Scientist: The target is a HEAT repeat domain-containing protein from Flammeovirga, possibly one domain of it: MILDKKDLILDFVTKEITKEEFEEQYPQVLNKEYLDKQFKAALKNKDALTIDYLFKIRVYISNDFFYLICKQLITEDWHRQHENIALMFQFNYKNPDCIDIVVQSMYLQCEHWDEDAHRDPFIRKCAYILGDLKTPYAIAKLKELSLSDDEMIKGYCTYQLKRIGEIT

The starting design is a 79-residue minibinder: SERRREKRDEQLLETIAELEAFRAKVEAEGGDEGFDDVAQQMPDSLVEKFMLVRSLFEEAGDTSNPSFIYMVSLFRRLV

Computed backbone of the complex, before any changes:
Amino acid sequence: MILDKKDLILDFVTKEITKEEFEEQYPQVLNKEYLDKQFKAALKNKDALTIDYLFKIRVYISNDFFYLICKQLITEDWHRQHENIALMFQFNYKNPDCIDIVVQSMYLQCEHWDEDAHRDPFIRKCAYILGDLKTPYAIAKLKELSLSDDEMIKGYCTYQLKRIGEIT
Amino acid sequence: SERRREKRDEQLLETIAELEAFRAKVEAEGGDEGFDDVAQQMPDSLVEKFMLVRSLFEEAGDTSNPSFIYMVSLFRRLV
Repeated sequence: MILDKKDLILDFVTKEITKEEFEEQYPQVLNKEYLDKQFKAALKNKDALTIDYLFKIRVYISNDFFYLICKQLITEDWHRQHENIALMFQFNYKNPDCIDIVVQSMYLQCEHWDEDAHRDPFIRKCAYILGDLKTPYAIAKLKELSLSDDEMIKGYCTYQLKRIGEIT
Repeated sequence: SERRREKRDEQLLETIAELEAFRAKVEAEGGDEGFDDVAQQMPDSLVEKFMLVRSLFEEAGDTSNPSFIYMVSLFRRLV
């Protein structure tokens, strides 16, 4: 369904066609039940490519629903959206109920990841999510993570504790 | 397809220009000690532009482009 419209979606997000032209040619994007079904199917089938295209048209997806989808995806190892999800948690949502899944996802090992190109920027942003939230629970998690055997996690979480004034 | 590539390249250059302008703001307002606090004020629209442009270059398999590599490096230095 979504992948049948790949070229149309690319024309839309590159602004080759207008929002109105896109909606005339793909009116189902205005139907929230349709998009909900497409996301649920992609999650069930672990369909990374469909997730990539659904993220391109996320303007049609309610903010609350998309947040729930992102919470499900951030701990999954089969898709390529981790840094984008972390950015949205850091800048858009800023919601403390993500703390446990953010901590869990920092230990994720995706087969397609390069340590420098993929894992490093993701871990850095996960640490910023916790540092920016600054709740007592987020700070407690940062302190625990700053003692991690994983040098990348340890380094970024220690930096956040210094940045927010919890350590020197 | 060729027209999409031209639009994608345009968006890359726009995003670089916006990131450079934002970096100049961060350097002017944050200095050495306030850099991170000001950098965390990056507008949502700029973060969204970065994510879109990155996704377009990844989809096209054009991630060895020097301007793309520069855009990613510039963004990651800020955030």

How does it sit?

Colleague: All structures and outcomes here are computed, with no experiment behind them. The binder's helix 1 lies against target residues D7 to E16, and helix 2 reaches target Y128, Y159 and R163. Helix 3 covers target L87, M88 and F91, while helix 4 meets target E83 and P121. Mutations always refer to the binder, and each round is compared with the baseline, the best design so far.

Scientist: Is E48->M/R76->Y/L78->R, in helices 3 and 4, likely to strengthen binding?

Colleague: No, it probably weakens it greatly. R76 forms a salt bridge with target E83, hydrogen-bonds to the A117 backbone and packs on P121. Tyrosine hydrogen-bonds to E83 but cannot pair charges with it, a plausible cost. M48 rests against target R58, and R78 finds no steady partner.

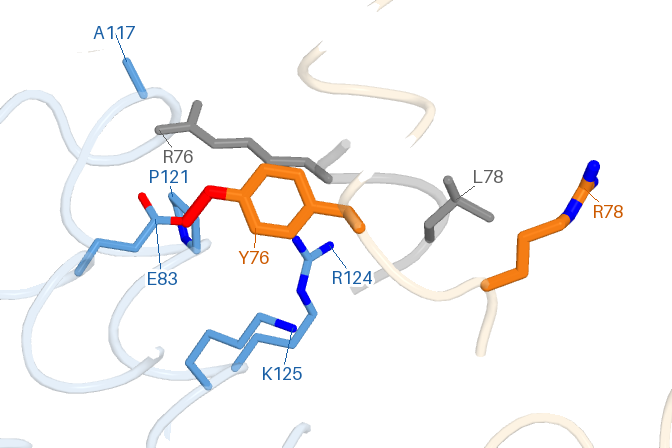
R76->Y/L78->R near target E83, P121 and R124, with old side chains gray, new ones orange and target residues blue. Each close-up shows one of several predicted models, with close polar atoms joined by dashes; the description keeps to bonds found in a majority of the models.

Scientist: Does predicted binding survive L52->V/R76->F, in the same helices, intact?

Colleague: No, it weakens sharply. Phenylalanine lies against target E83 and P121 without a salt bridge, and the shorter valine nearly loses leucine's contact with target V13. Either could matter.

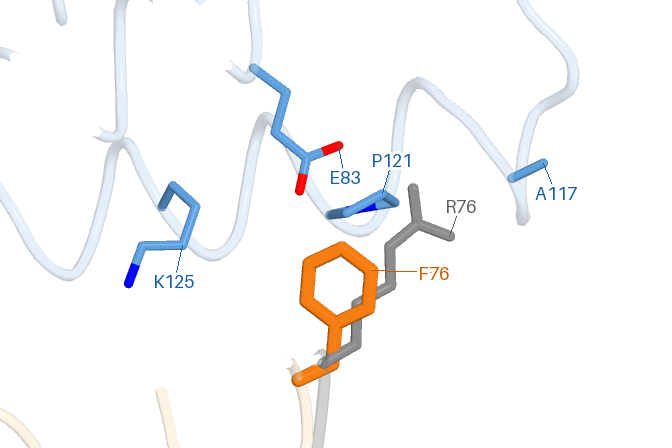
R76->F near target E83, A117 and P121.

Scientist: Does Q40->R/E48->L, in helices 2 and 3, leave the target more firmly bound?

Colleague: Yes, more firmly in the prediction, so this becomes the baseline. Arginine trades glutamine's hydrogen bond to target Q90 for a salt bridge with D132, keeping contact with Y128, though it nears the positive R163. Position 48 only grazes the target before and after.

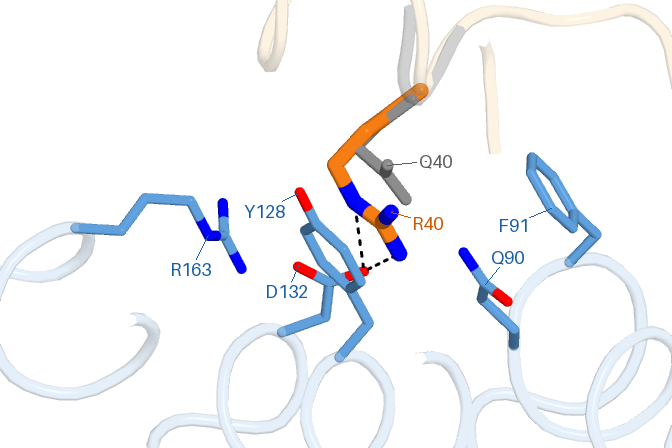
Q40->R among target Q90, Y128, D132 and R163.

Scientist: Is M51->Q/R54->K/R76->N, in helices 3 and 4, predicted to be an improvement?

Colleague: No, a large step backward. Glutamine adds hydrogen bonds but gives up methionine's contact with target M88. Lysine keeps the salt bridge to target E83 without arginine's hydrogen bond to N84. The short N76 bonds to target K125 and loses E83, A117 and P121.

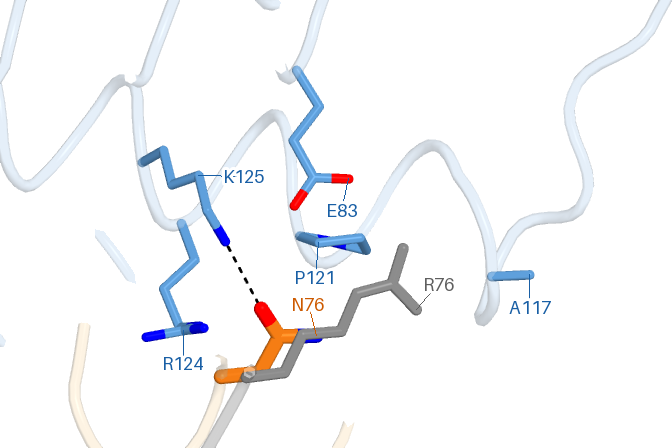
R76->N near target E83, P121 and K125.

Scientist: Is D36->E/R54->E/E59->M, in helices 2 and 3, likely to strengthen binding?

Colleague: No, it probably weakens it greatly, and the model cannot place the binder reliably. In the baseline, D36 hydrogen-bonds to target Y128 and Y159, and E59 to target Y53. Putting a negative charge where R54 pairs with target E83 could cause repulsion, but that is inference.

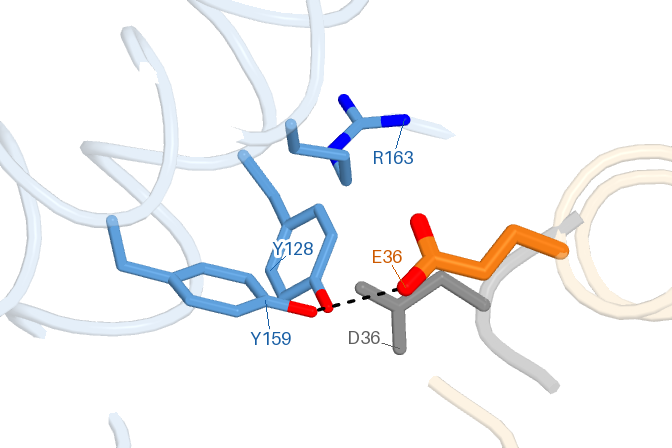
D36->E near target Y128, Y159 and R163.

Scientist: Does modelled binding survive R40->Q/V79->A, in helix 2 and at the C-terminus, intact?

Colleague: No, it weakens. Restoring glutamine removes the salt bridge to target D132. Alanine still touches target F91, but the backbone hydrogen bond to R124 disappears.

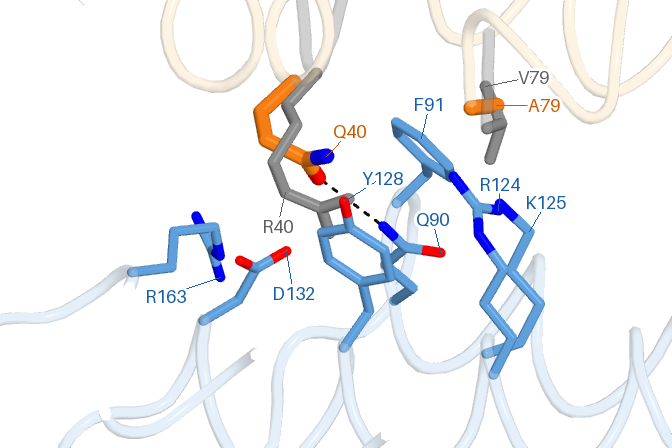
R40->Q/V79->A with target F91, R124, Y128 and D132.

Scientist: Is the target held more firmly with R3->Y/R40->K, in helices 1 and 2?

Colleague: No, much less firmly, as predicted here. Tyrosine touches target E16 as arginine does. Lysine keeps the charge but hardly reaches target D132 and leaves Q90 and Y128, so arginine's longer, flat tip may matter.

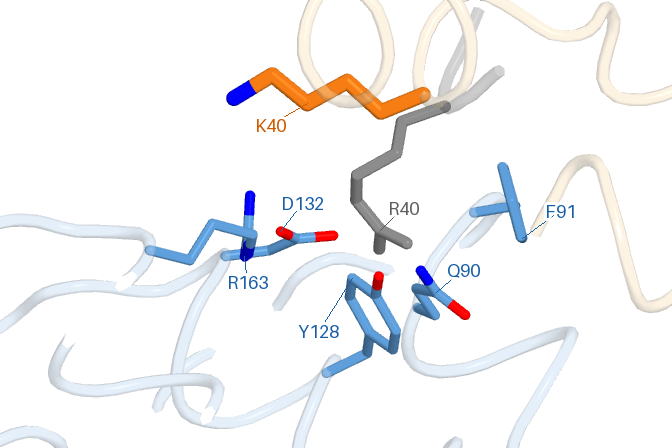
R40->K near target Q90, Y128 and D132.

Scientist: Is K7->L/D36->E/E59->R, across the first three helices, a predicted improvement?

Colleague: No, a large step backward, with no trustworthy placement. K7 normally rests on target T14. Both unplaced variants lengthen D36 and replace E59, which casts suspicion on those mutations without separating them.

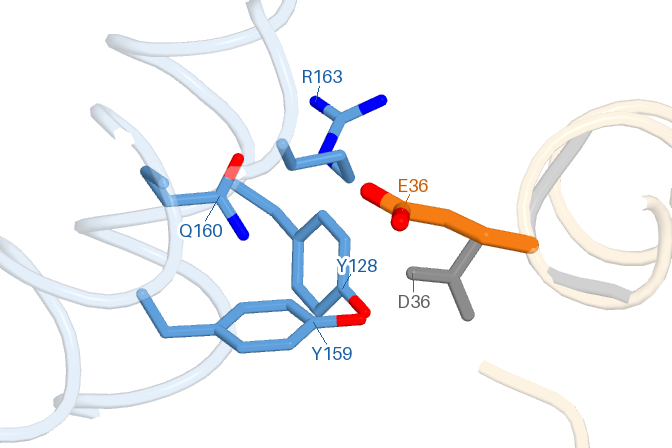
D36->E, laid onto the baseline's pose, near target Y128, Y159 and R163.

Scientist: Is R3->N/D44->I/S55->Q, in helices 1 and 3, likely to strengthen binding?

Colleague: No, it is probably neutral, so the baseline stays. N3 still touches target E16. Isoleucine swaps aspartate's hydrogen bond to target N92 for packing against F91 and N92, and Q55 bonds to the target's D52 backbone. Binder E59 exchanges target L10 and Y53 for a salt bridge with K56. Gains and losses may cancel.

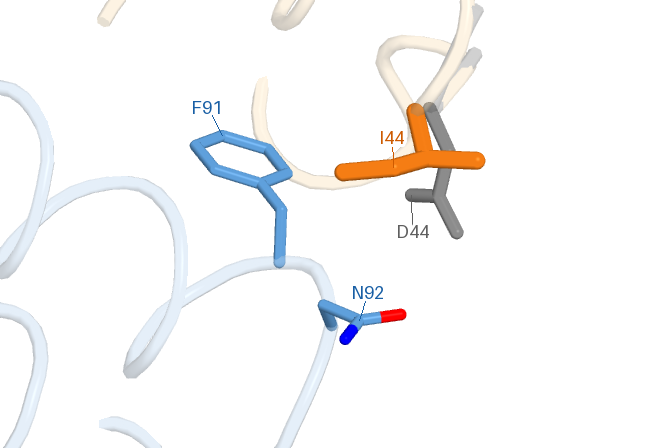
D44->I beside target F91 and N92.

Scientist: Does predicted binding survive R54->K/E59->V, both in helix 3, intact?

Colleague: No, it weakens sharply. Lysine scarcely reaches target E83 and loses N84. Valine cannot make glutamate's hydrogen bond to target Y53 and also leaves L10. Two polar anchors go together.

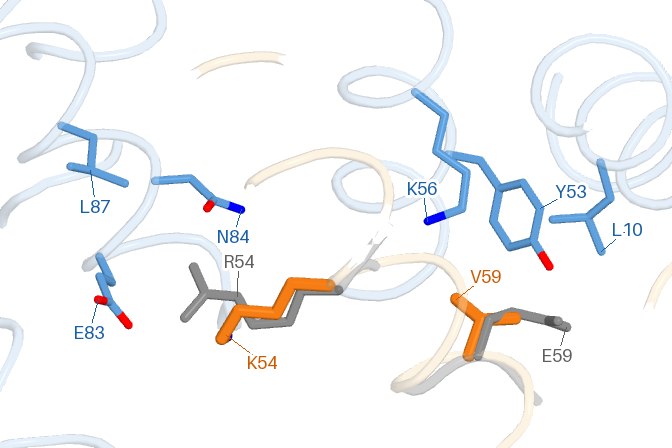
R54->K/E59->V with target L10, Y53, E83 and N84.

Scientist: Does M51->L/R76->N, in helices 3 and 4, hold the target more firmly?

Colleague: No, the predicted hold is far looser. Leucine keeps target N84 and L87 but misses M88, so hydrophobicity alone may not replace methionine's reach. N76 again gives up target E83, A117 and P121.

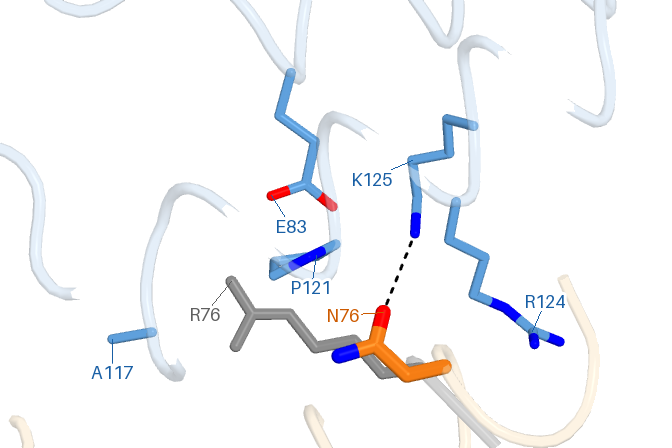
R76->N near target E83, A117 and K125.

Scientist: Is K7->R/Q41->E/D44->L, across the first three helices, predicted to be an improvement?

Colleague: Yes, an improvement, and the new baseline. Position 7 moves from target T14 to a salt bridge with E16. Leucine replaces the hydrogen bond to target N92 with packing on F91 and N92, suiting that aromatic surface. Position 41 has no steady contact either way. Isoleucine packed similarly in a neutral round, so L44 cannot take sole credit.

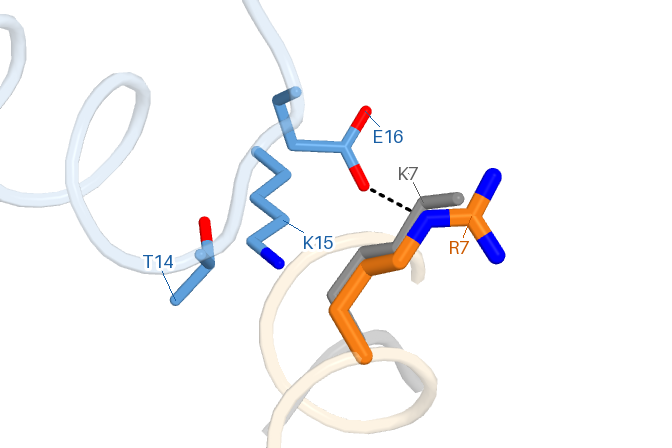
K7->R beside target T14, K15 and E16.

Scientist: Is Q11->N/L48->W/M51->S, in helices 1 and 3, likely to strengthen binding?

Colleague: No, it probably weakens it. N11 gains a bond to the target's T14 backbone. L48 now rests on target M88, and tryptophan adds R58 and F66. But serine only hydrogen-bonds to target N84, abandoning methionine's packing on L87 and M88, which may outweigh those gains.

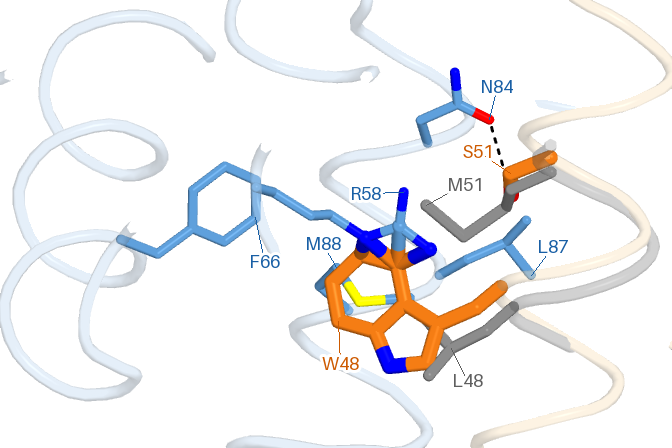
L48->W/M51->S among target R58, F66, N84, L87 and M88.

Scientist: Does modelled binding survive L44->N/L48->D/F75->W, in helices 3 and 4, intact?

Colleague: No, it weakens sharply. The polar replacements withdraw most packing from target F91 and M88, although D48 pairs with target R58. W75 keeps target L87 and adds K125, while neighbouring binder R76 loses its salt bridge to target E83.

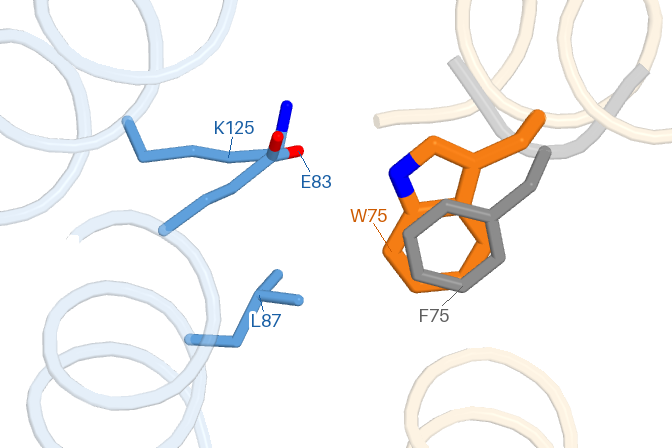
F75->W near target E83, L87 and K125.

Scientist: Is the target bound more firmly with R4->M/L44->A, in helices 1 and 3?

Colleague: No, much less firmly in the model. Methionine retains contact with target L10 and T14 but cannot form arginine's salt bridges to D7 and D11. Alanine is too small to cover target F91.

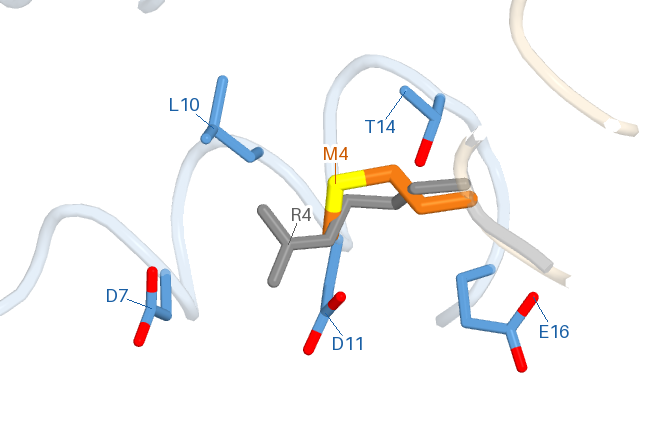
R4->M among target D7, L10, D11 and T14.

Scientist: Is L48->D/M51->Y/R76->F, in helices 3 and 4, a predicted improvement?

Colleague: No, a large step backward. D48 pairs with target R58 and Y51 hydrogen-bonds to E83, but both leave M88. F76 touches target E83 and P121 without arginine's polar bonds.

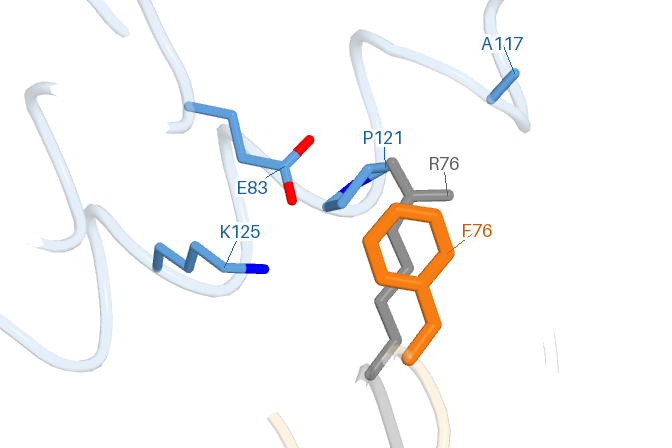
R76->F near target E83, P121 and K125.

Scientist: Is D36->I/R40->F/R76->W, in helices 2 and 4, likely to strengthen binding?

Colleague: No, it probably weakens it. D36's bonds to the target tyrosines vanish, as does R40's one remaining contact, with Y128. Tryptophan lies against target R124, away from E83. Binder E41 gains a salt bridge with target K94, but the contacts do not clearly explain why this falls less than other R76 variants.

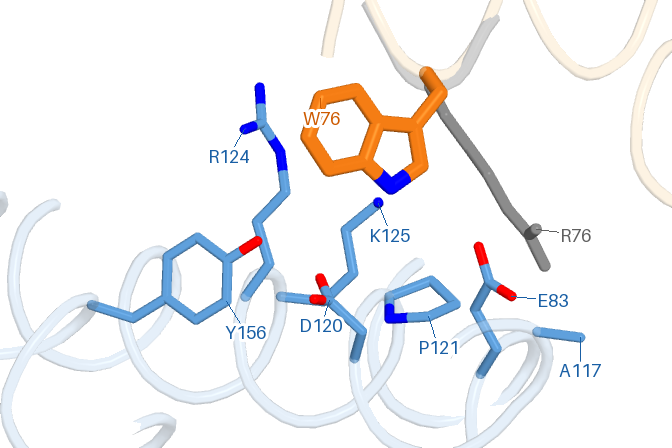
R76->W near target E83, P121 and R124.

Scientist: Which design comes out best?

Colleague: The one carrying K7->R/Q40->R/Q41->E/D44->L/E48->L, with a confident interface and far better predicted binding than the start: SERRRERRDEQLLETIAELEAFRAKVEAEGGDEGFDDVAREMPLSLVLKFMLVRSLFEEAGDTSNPSFIYMVSLFRRLV

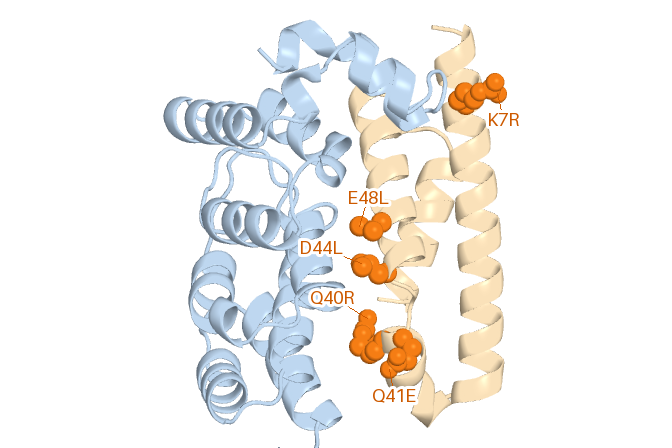
The final complex, target pale blue and binder pale orange, with side chains that differ from the start as orange spheres.

Scientist: What does this target want from a binder?

Colleague: The predictions favor a hydrophobic centre with polar anchors around it, though mutations always came in groups, so individual roles are inferred. Binder L44, V47, L48, M51, F75 and V79 cover target L87, M88 and F91, while binder L52 and L56 rest on target V13 and T14.

Arginine is favored facing acids: binder R4 with target D7 and D11, R7 with E16, and R54 and R76 with E83. It is also favored at binder position 40, although its salt bridge to target D132 is absent from the final model. Binder D36 and E59 suit the target's tyrosines as hydrogen-bond acceptors.

The predictions argue against replacing R76 or M51, using lysine at 40 or 54, and putting small or polar residues in place of L44 or L48. New hydrogen bonds repeatedly fail to rescue variants that give up central packing or those arginine contacts.